Side-chain changes in a nanobody against a glyoxalase-like domain

The starting design was a 116-residue nanobody (VHH), modelled against a glyoxalase-like domain protein from Planctomycetota. Nothing was measured: all structures and effects on binding came from computation. Both chains are numbered sequentially, without an antibody numbering scheme.

Target: MKLHHIGVPVKEKMPDMMNFEPIKCWATDPETTPGRVEYLFFEPGSPITEPVTSVPHLAYRVDNFQEAIQGKQCVVGPMEVVPGLWIGFFWEDGNLIEYHEVPKA

Starting design: EVQLVESGGGLVQAGGSLRLFCAASGFTFSEYIMAWLRQAPGKRREWVALINPLGSTLYADSVKDRFTISRDNAKNTVSLQMNSLKPEDTAIYFCARQFHFAFGLWGQGTQVTVSS

Modelled complex:
Amino acid sequence: MKLHHIGVPVKEKMPDMMNFEPIKCWATDPETTPGRVEYLFFEPGSPITEPVTSVPHLAYRVDNFQEAIQGKQCVVGPMEVVPGLWIGFFWEDGNLIEYHEVPKA
Amino acid sequence: EVQLVESGGGLVQAGGSLRLFCAASGFTFSEYIMAWLRQAPGKRREWVALINPLGSTLYADSVKDRFTISRDNAKNTVSLQMNSLKPEDTAIYFCARQFHFAFGLWGQGTQVTVSS
């Protein structure tokens, strides 16, 4: 299991953000941001709620989402954000953790 | 390095059809959700369609039932079939690799102009 990115919520849109309409958020591309940081601005009405809208998180891409989240108490999700992208957020050792899966062909 | 190269744009009359192509390289294509975005003059960039590695799709309401996204994992290509084109579809179209909640754009895009 590898760290995929660090999610950092912000209170205002940033110039480099693009809109991700399915969940009413704006995001930067962590592959071009130092430290693999995904800056996030969530619009009112987003299905992504507190604590994710105010607390940075460590995100991991997992091979089997359902298996990986067994025994976790998700504070946001589990949910399928778009076809094939499953996400869930939970607390672990005082850190906000995200697991996500994209199926492989 | 990641590369996405768009092609197939052009001038077409309203009601016509056009097929866009995207050639991808520099990453494991079969592991990523791919998308088409577009940007009209003076407008913000908006997503149009996406397709996951297994072929499941999602479309913006404005293009639903008129546009079809498809992918070929063996050739590392994404296509966008655009039917029943309207002047409102006039834009630069970008192929994108989805990265979680973000889209990566590496190409110049391809211009689609729909005349009345």
């Amino acid at each position: 299991m590898k760290l995929h990115h660090i999610g950092v919520p912000v209170k205002e849109k940033m110039p480099d953000m693009m809109n991700f309409e399915p969940i009413k958020c704006w995001a930067t591309d962590p592959e071009t941001t130092p430290g693999r940081v995904e800056y996030l601005f969530f619009e009112p009405g987003s299905p992504i709620t507190e604590p994710v809208t105010s607390v940075p998180h460590l995100a991991y891409r997992v091979d089997n989402f359902q298996e990986a989240i067994q025994g976790k108490q998700c504070v946001v999700g589990p949910m399928e954000v778009v076809p094939g992208l499953w996400i869930g957020f939970f607390w672990e050792d005082g850190n906000l953790i995200e697991y996500h899966e994209v199926p492989k062909a | 390095e990641v590369q996405l190269v768009e092609s197939g744009g052009g001038l077409v009359q309203a009601g016509g059809s056009l097929r866009l192509f995207c050639a991808a390289s520099g990453f494991t294509f079969s592991e990523y959700i791919m998308a088409w975005l577009r940007q009209a003059p003076g407008k913000r960039r908006e997503w149009v369609a996406l397709i996951n590695p297994l072929g499941s799709t999602l479309y913006a309401d404005s293009v639903k039932d008129r546009f079809t996204i498809s992918r070929d994992n063996a050739k590392n290509t994404v296509s966008l079939q655009m039917n029943s084109l309207k002047p409102e579809d006039t834009a630069i179209y970008f192929c994108a690799r989805q990265f979680h909640f973000a889209f990566g754009l590496w190409g110049q895009g391809t211009q689609v102009t729909v005349s009345s």

The binder's CDR3 lay across the target's strands. Binder H100 hydrogen-bonded to target H5, E38 and E98, while binder F101 sat among target F20, I23, C25, L40 and I87. Binder Q98 touched target F20, binder F103 covered target M18 and F20, and binder R97 formed a salt bridge with target E31. CDR1 and CDR2 met target V82, P83 and the tail from V102 to A105, and framework R44 paired with target E21. Each mutant below was compared with the baseline, the best design up to that point. All changes refer to the binder.

Mutant 1. N52M+H100S was predicted to be severely damaging. In the baseline, N52 in CDR2 hydrogen-bonded to the backbone of target P83, and binder H100 engaged target H5, E38 and E98. The mutant could not be placed reliably. Methionine lacks asparagine's amide and serine has less reach than histidine, so either change may have removed a polar anchor.

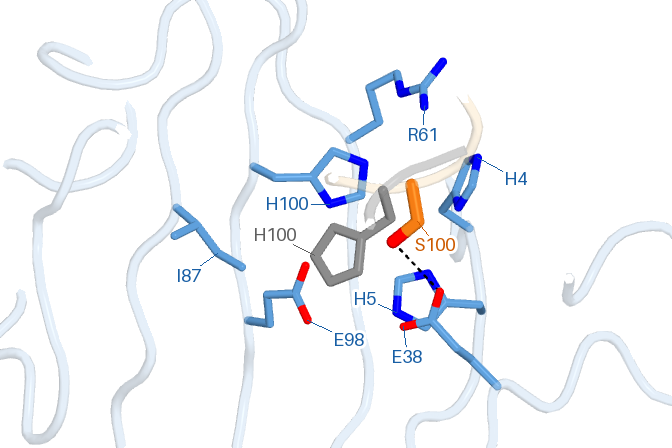
H100S near target H5, E38 and E98, with the old side chain gray, the new one orange and target residues blue. In every panel, a dashed line is a polar contact in that particular model; the description keeps to bonds found in a majority of the models.

Mutant 2. F99S was tolerated, with predicted affinity essentially unchanged. This CDR3 ring had rested against target H4, P30 and E31. Serine kept contact with E31 and hydrogen-bonded to target D29, plausibly trading lost packing for a polar interaction suited to that acidic loop. The starting design remained the baseline.

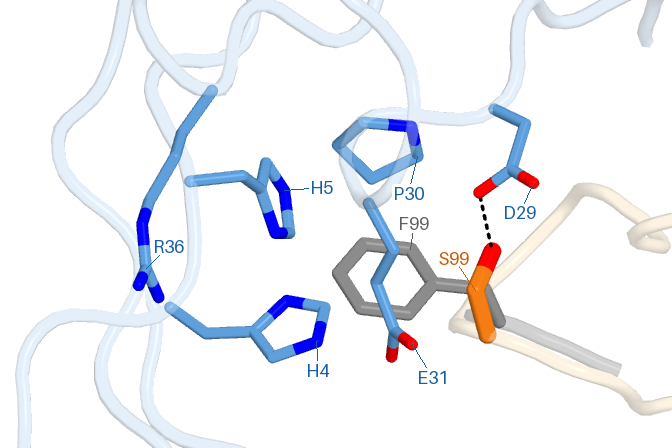
F99S beside target H4, D29, P30 and E31.

Mutant 3. With F101N+F103K, predicted affinity decreased sharply. The two CDR3 rings had covered a largely nonpolar surface including target M18, F20, I23 and I87, and no dependable pose emerged without them. An amide and a charge probably suited that surface poorly, though their effects could not be separated.

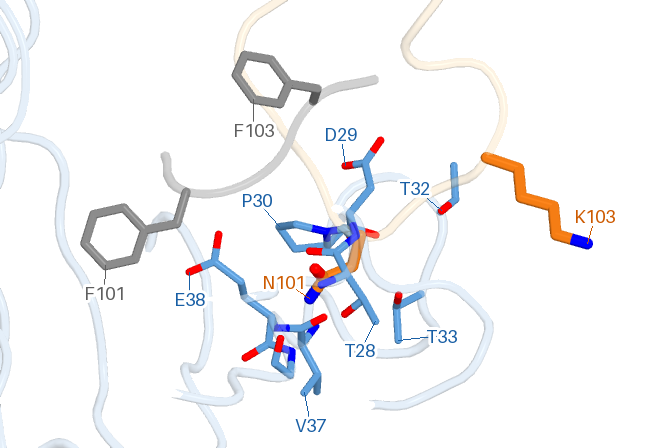
F101N+F103K laid onto the baseline's pose, with target D29, P30, T32 and E38.

Mutant 4. Y32F+F101L was predicted to be tolerated, with no clear gain or loss. Binder Y32 in CDR1 had only grazed target E31, and phenylalanine made no lasting contact. Leucine at 101 lost target C25 and I87 but retained F20, I23, L40 and the backbone hydrogen bond to E38. A smaller hydrophobe apparently sufficed here. Neither change was kept.

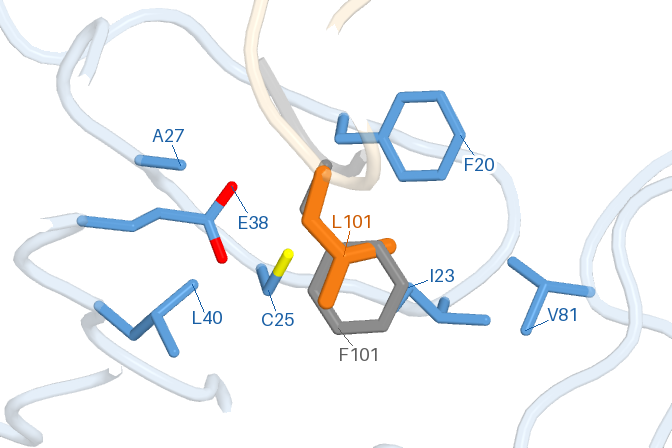
F101L among target F20, I23, C25 and L40.

Mutant 5. Q98F increased predicted affinity. Glutamine at this CDR3 position had touched only target F20, whereas phenylalanine also reached V82 and L85, likely a better match for those nonpolar side chains. Framework L37 and R45 gained contact with target M18, and framework W47 with target F20, although binder F101 lost touch with F20. This mutant became the baseline.

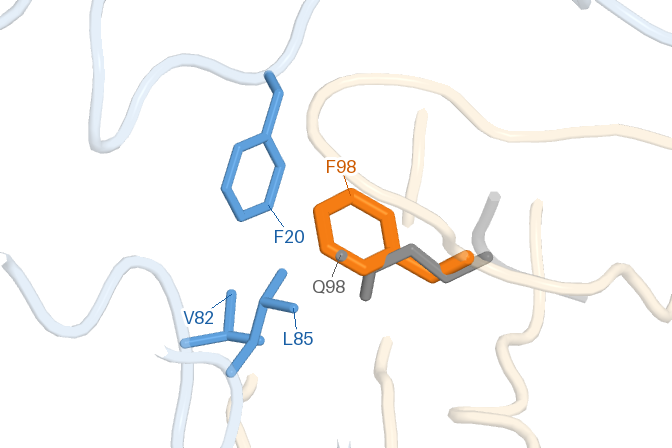
Q98F with target F20, V82 and L85.

Mutant 6. F98W brought a large decrease in predicted affinity. Phenylalanine had fitted against target F20, V82 and L85, but the tryptophan mutant had no trustworthy pose. The larger indole may have exceeded the available space.

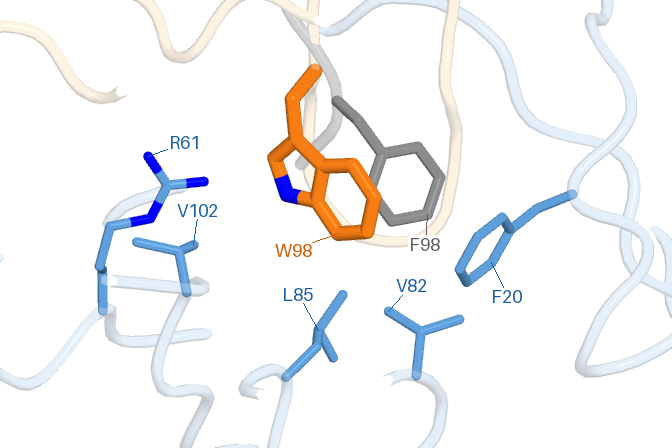
F98W near target F20, V82 and L85.

Mutant 7. N52V+F99Y was predicted to be strongly damaging. Binder N52 had hydrogen-bonded to the backbone of target P83, and binder F99 had leaned on target H4. Valine cannot make that side-chain bond, and tyrosine's hydroxyl needs extra room. With the mutant's placement uncertain, either remained a possible cause.

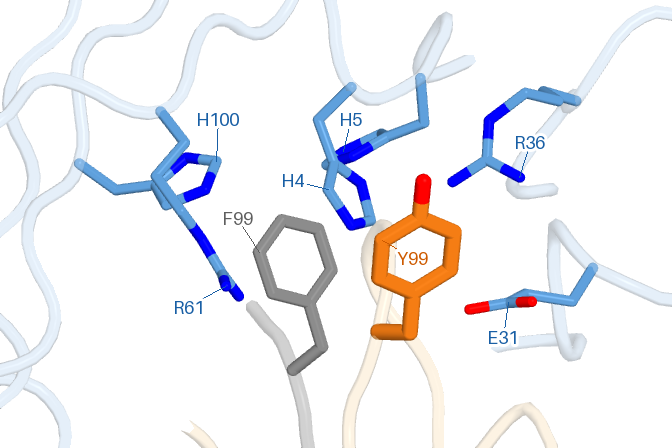
F99Y laid onto the baseline's pose, near target H4, H5 and E31.

Mutant 8. Predicted affinity fell steeply with R97G+F103W. Glycine removed the side chain that formed the salt bridge to target E31, while tryptophan enlarged the ring lying on target M18 and F20. No convincing complex resulted. Lost charge pairing, a looser CDR3 or crowding could each have contributed.

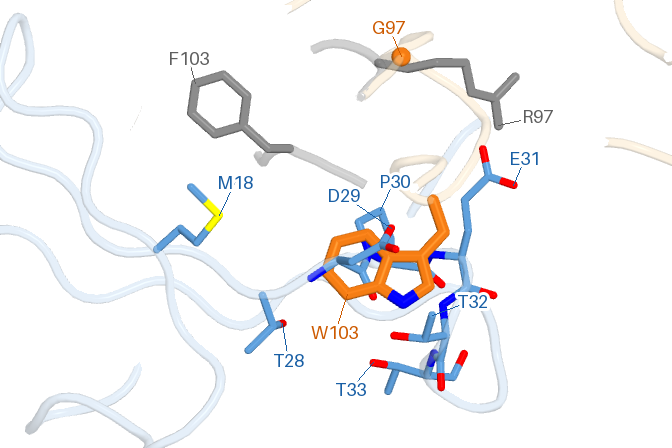
R97G+F103W laid onto the baseline's pose, with target M18, D29, E31 and T32.

Mutant 9. S30Y+F103I was highly damaging in the prediction. Binder S30 in CDR1 had just brushed target P103, K104 and A105, and binder F103 had covered target M18 and F20. The mutant found no reliable pose. Tyrosine may have crowded the tail, or branched isoleucine may have been a poor substitute for a flat ring.

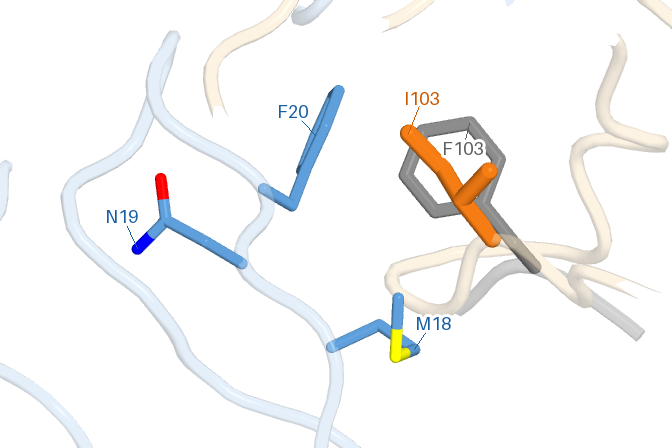
F103I beside target M18, N19 and F20.

Mutant 10. I33Y+F99S was predicted to be advantageous. Isoleucine in CDR1 had contacted target L85 and V102. Tyrosine lay against target V82, V102 and P103 and hydrogen-bonded to the backbone of P83 and L85, using both its ring and its hydroxyl. Binder S99 gave up target H4 and hydrogen-bonded to target E31, as binder Y32 now did too. Because F99S alone had been neutral, tyrosine was the likelier source of the gain, though that comparison came from an earlier baseline. Both changes were carried forward.

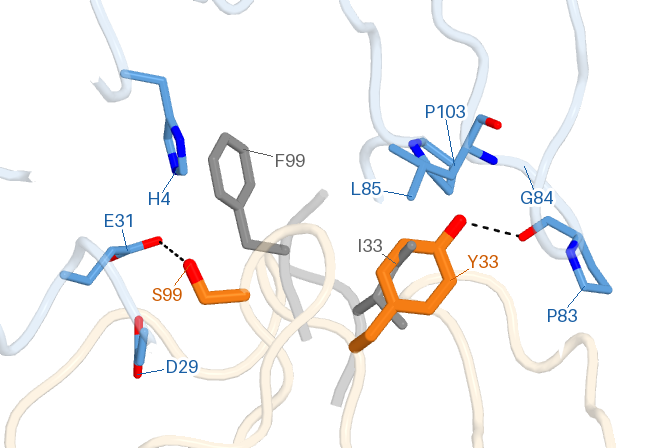
I33Y+F99S with target E31, P83, L85 and P103.

Mutant 11. L50N decreased predicted affinity greatly. This CDR2 leucine had rested on target V82, and with asparagine the binder's position became uncertain. Valine's side chain offers an amide no hydrogen-bond partner, which suggested that even this modest contact needed to stay nonpolar.

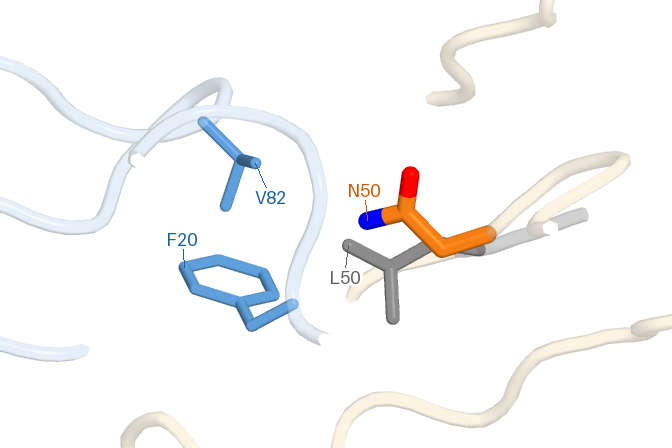
L50N near target F20 and V82.

Mutant 12. Y33V was predicted to be very damaging, and no credible pose was found. Valine lacks the hydroxyl that had bonded to the backbone of target P83 and L85, and is probably too short to span target V82, V102 and P103. This single change supported the importance of tyrosine in the baseline.

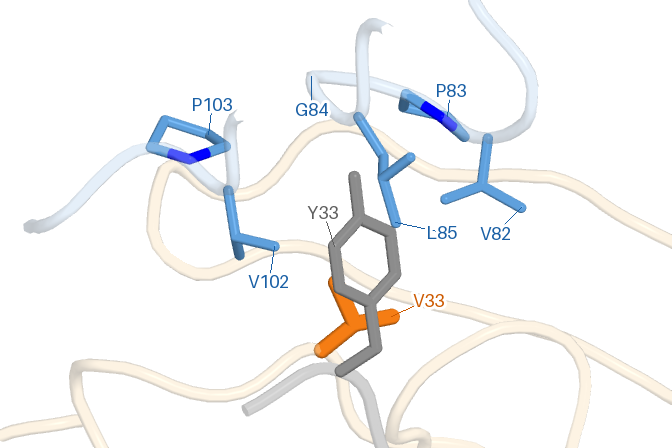
Y33V with target V82, P83, L85, V102 and P103.

Mutant 13. For A102I, the decrease in predicted affinity was large. This CDR3 alanine had nestled against target A27, T28 and D29. Isoleucine instead met D29, P30 and E38, and binder Y32 lost its hydrogen bond to target E31. Binder D61 also came near target E21, a like charge. The bulkier side chain seemed to have shifted the binder out of a close fit.

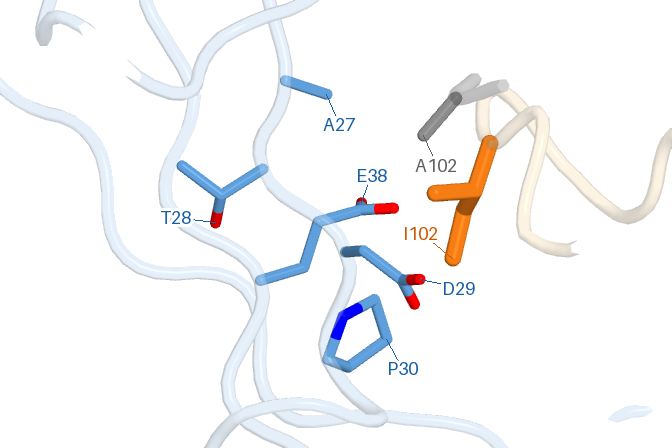
A102I among target A27, T28, D29, P30 and E38.

Mutant 14. Y33I+F98M cut predicted affinity substantially. Isoleucine retained only target V102, losing the backbone hydrogen bonds to P83 and L85, while methionine touched target F20 as phenylalanine had. Binder Y32 lost target E31, and new bonds from binder S30 to target A105 and binder S99 to target R61 did not compensate. Given mutant 12, removing the tyrosine was the more plausible cause.

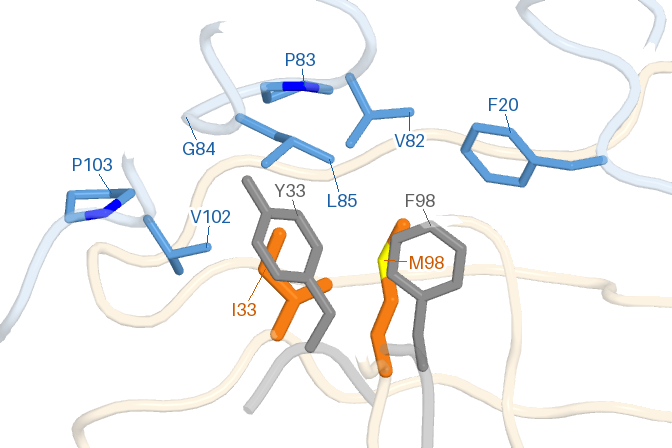
Y33I+F98M with target F20, V82, P83, L85 and V102.

Mutant 15. F101Q was predicted to be severely damaging. The ring had been lodged among target I23, C25 and I87, and the glutamine mutant had no well-defined pose. Since leucine had been tolerated in mutant 4 and asparagine had accompanied a large loss in mutant 3, the site appeared to need hydrophobicity more than aromaticity.

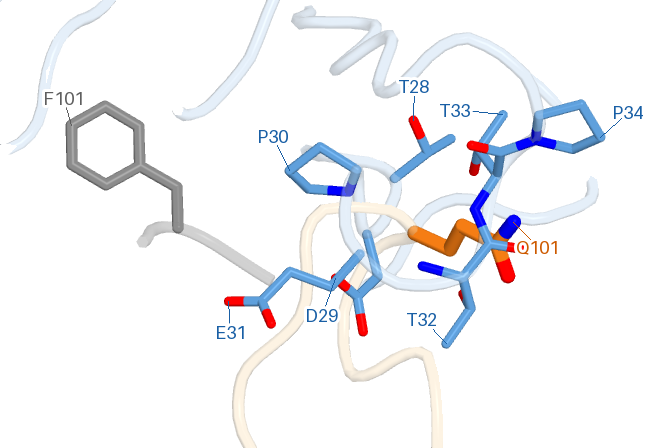
F101Q laid onto the baseline's pose, with target D29, P30, E31 and T32.

Mutant 16. L54Y led to a large drop in predicted affinity. Tyrosine kept this CDR2 leucine's contacts with target P103, K104 and A105 and added a hydrogen bond to the K104 backbone. Nearby, binder N52 lost target P103, and binder S56 replaced L58 against target P83. These small rearrangements did not explain so large a loss.

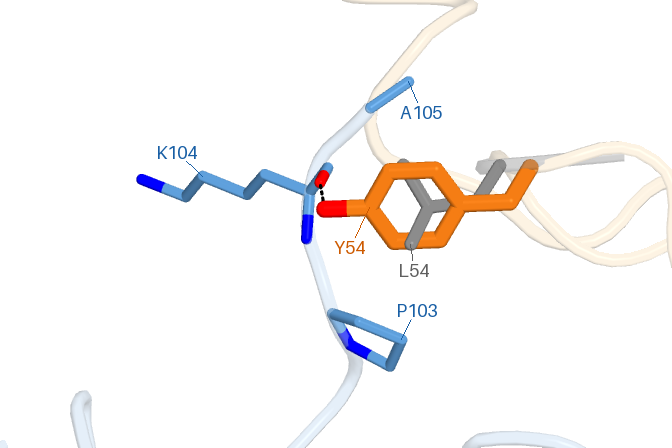
L54Y against target P103, K104 and A105.

Mutant 17. With F98M+A102S, predicted affinity increased. Methionine preserved the contact with target F20. Serine kept alanine's fit against target A27, T28 and D29 and added a hydrogen bond to the A27 backbone. Framework R44 also moved away from the like-charged target K13. The new bond was a plausible source of the gain, but neither change was tried alone. The pair entered the baseline.

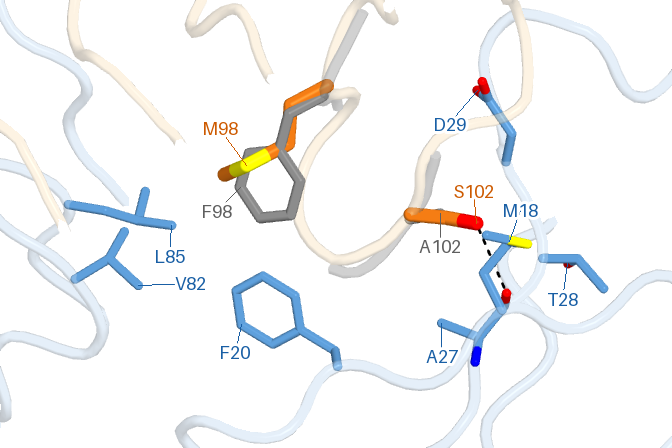
F98M+A102S with target F20, A27, T28 and D29.

Mutant 18. P53W+F103I was predicted to be strongly damaging. Binder P53 in CDR2 had touched target P103, and binder F103 had lain on target M18 and F20. The mutant could not be positioned with confidence. Tryptophan added bulk and removed proline's backbone constraint, while isoleucine replaced a broad ring, so either could have been responsible.

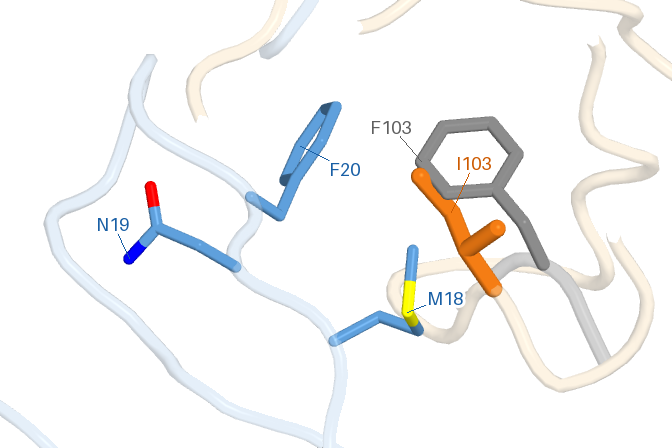
F103I next to target M18, N19 and F20.

The best design overall was mutant 17, which differed from the start by I33Y+Q98M+F99S+A102S. Its modelled interface was confident, and its predicted affinity was much higher than the starting design's.

Final design: EVQLVESGGGLVQAGGSLRLFCAASGFTFSEYYMAWLRQAPGKRREWVALINPLGSTLYADSVKDRFTISRDNAKNTVSLQMNSLKPEDTAIYFCARMSHFSFGLWGQGTQVTVSS

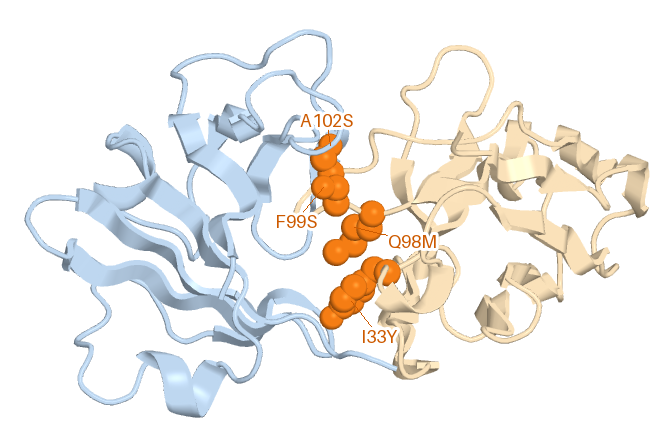
The whole final complex, with the target pale blue, the binder pale orange and side chains that differ from the start as orange spheres.

The predictions favored a binder that matched nonpolar patches with well-sized hydrophobes and reached nearby backbone groups with hydroxyls. Binder position 101 needed a hydrophobe against target F20 and I23, with phenylalanine retained and leucine tolerated in an early paired change. Position 98 took phenylalanine or methionine against target F20, and leucine at 50 was preferred to asparagine near target V82. Tyrosine at binder 33 combined packing with hydrogen bonds to the backbone of target P83 and L85. Along the target's A27 to E31 stretch, binder 102 needed to be small, with serine able to bond to the backbone, and serine at 99 suited the acidic side chains.

Binder N52, R97, H100 and F103 also carried the final interface, providing a backbone hydrogen bond, a salt bridge, bonds to target glutamates and cover for target M18 and F20, respectively. Every mutant that replaced one was predicted to bind far more weakly, but always with a second change, so their individual importance remained uncertain. The clearest things to avoid, according to the predictions, were polar amides at binder 50 and 101, a short aliphatic side chain in place of Y33, and excess bulk such as tryptophan at 98, isoleucine at 102 or tyrosine at 54.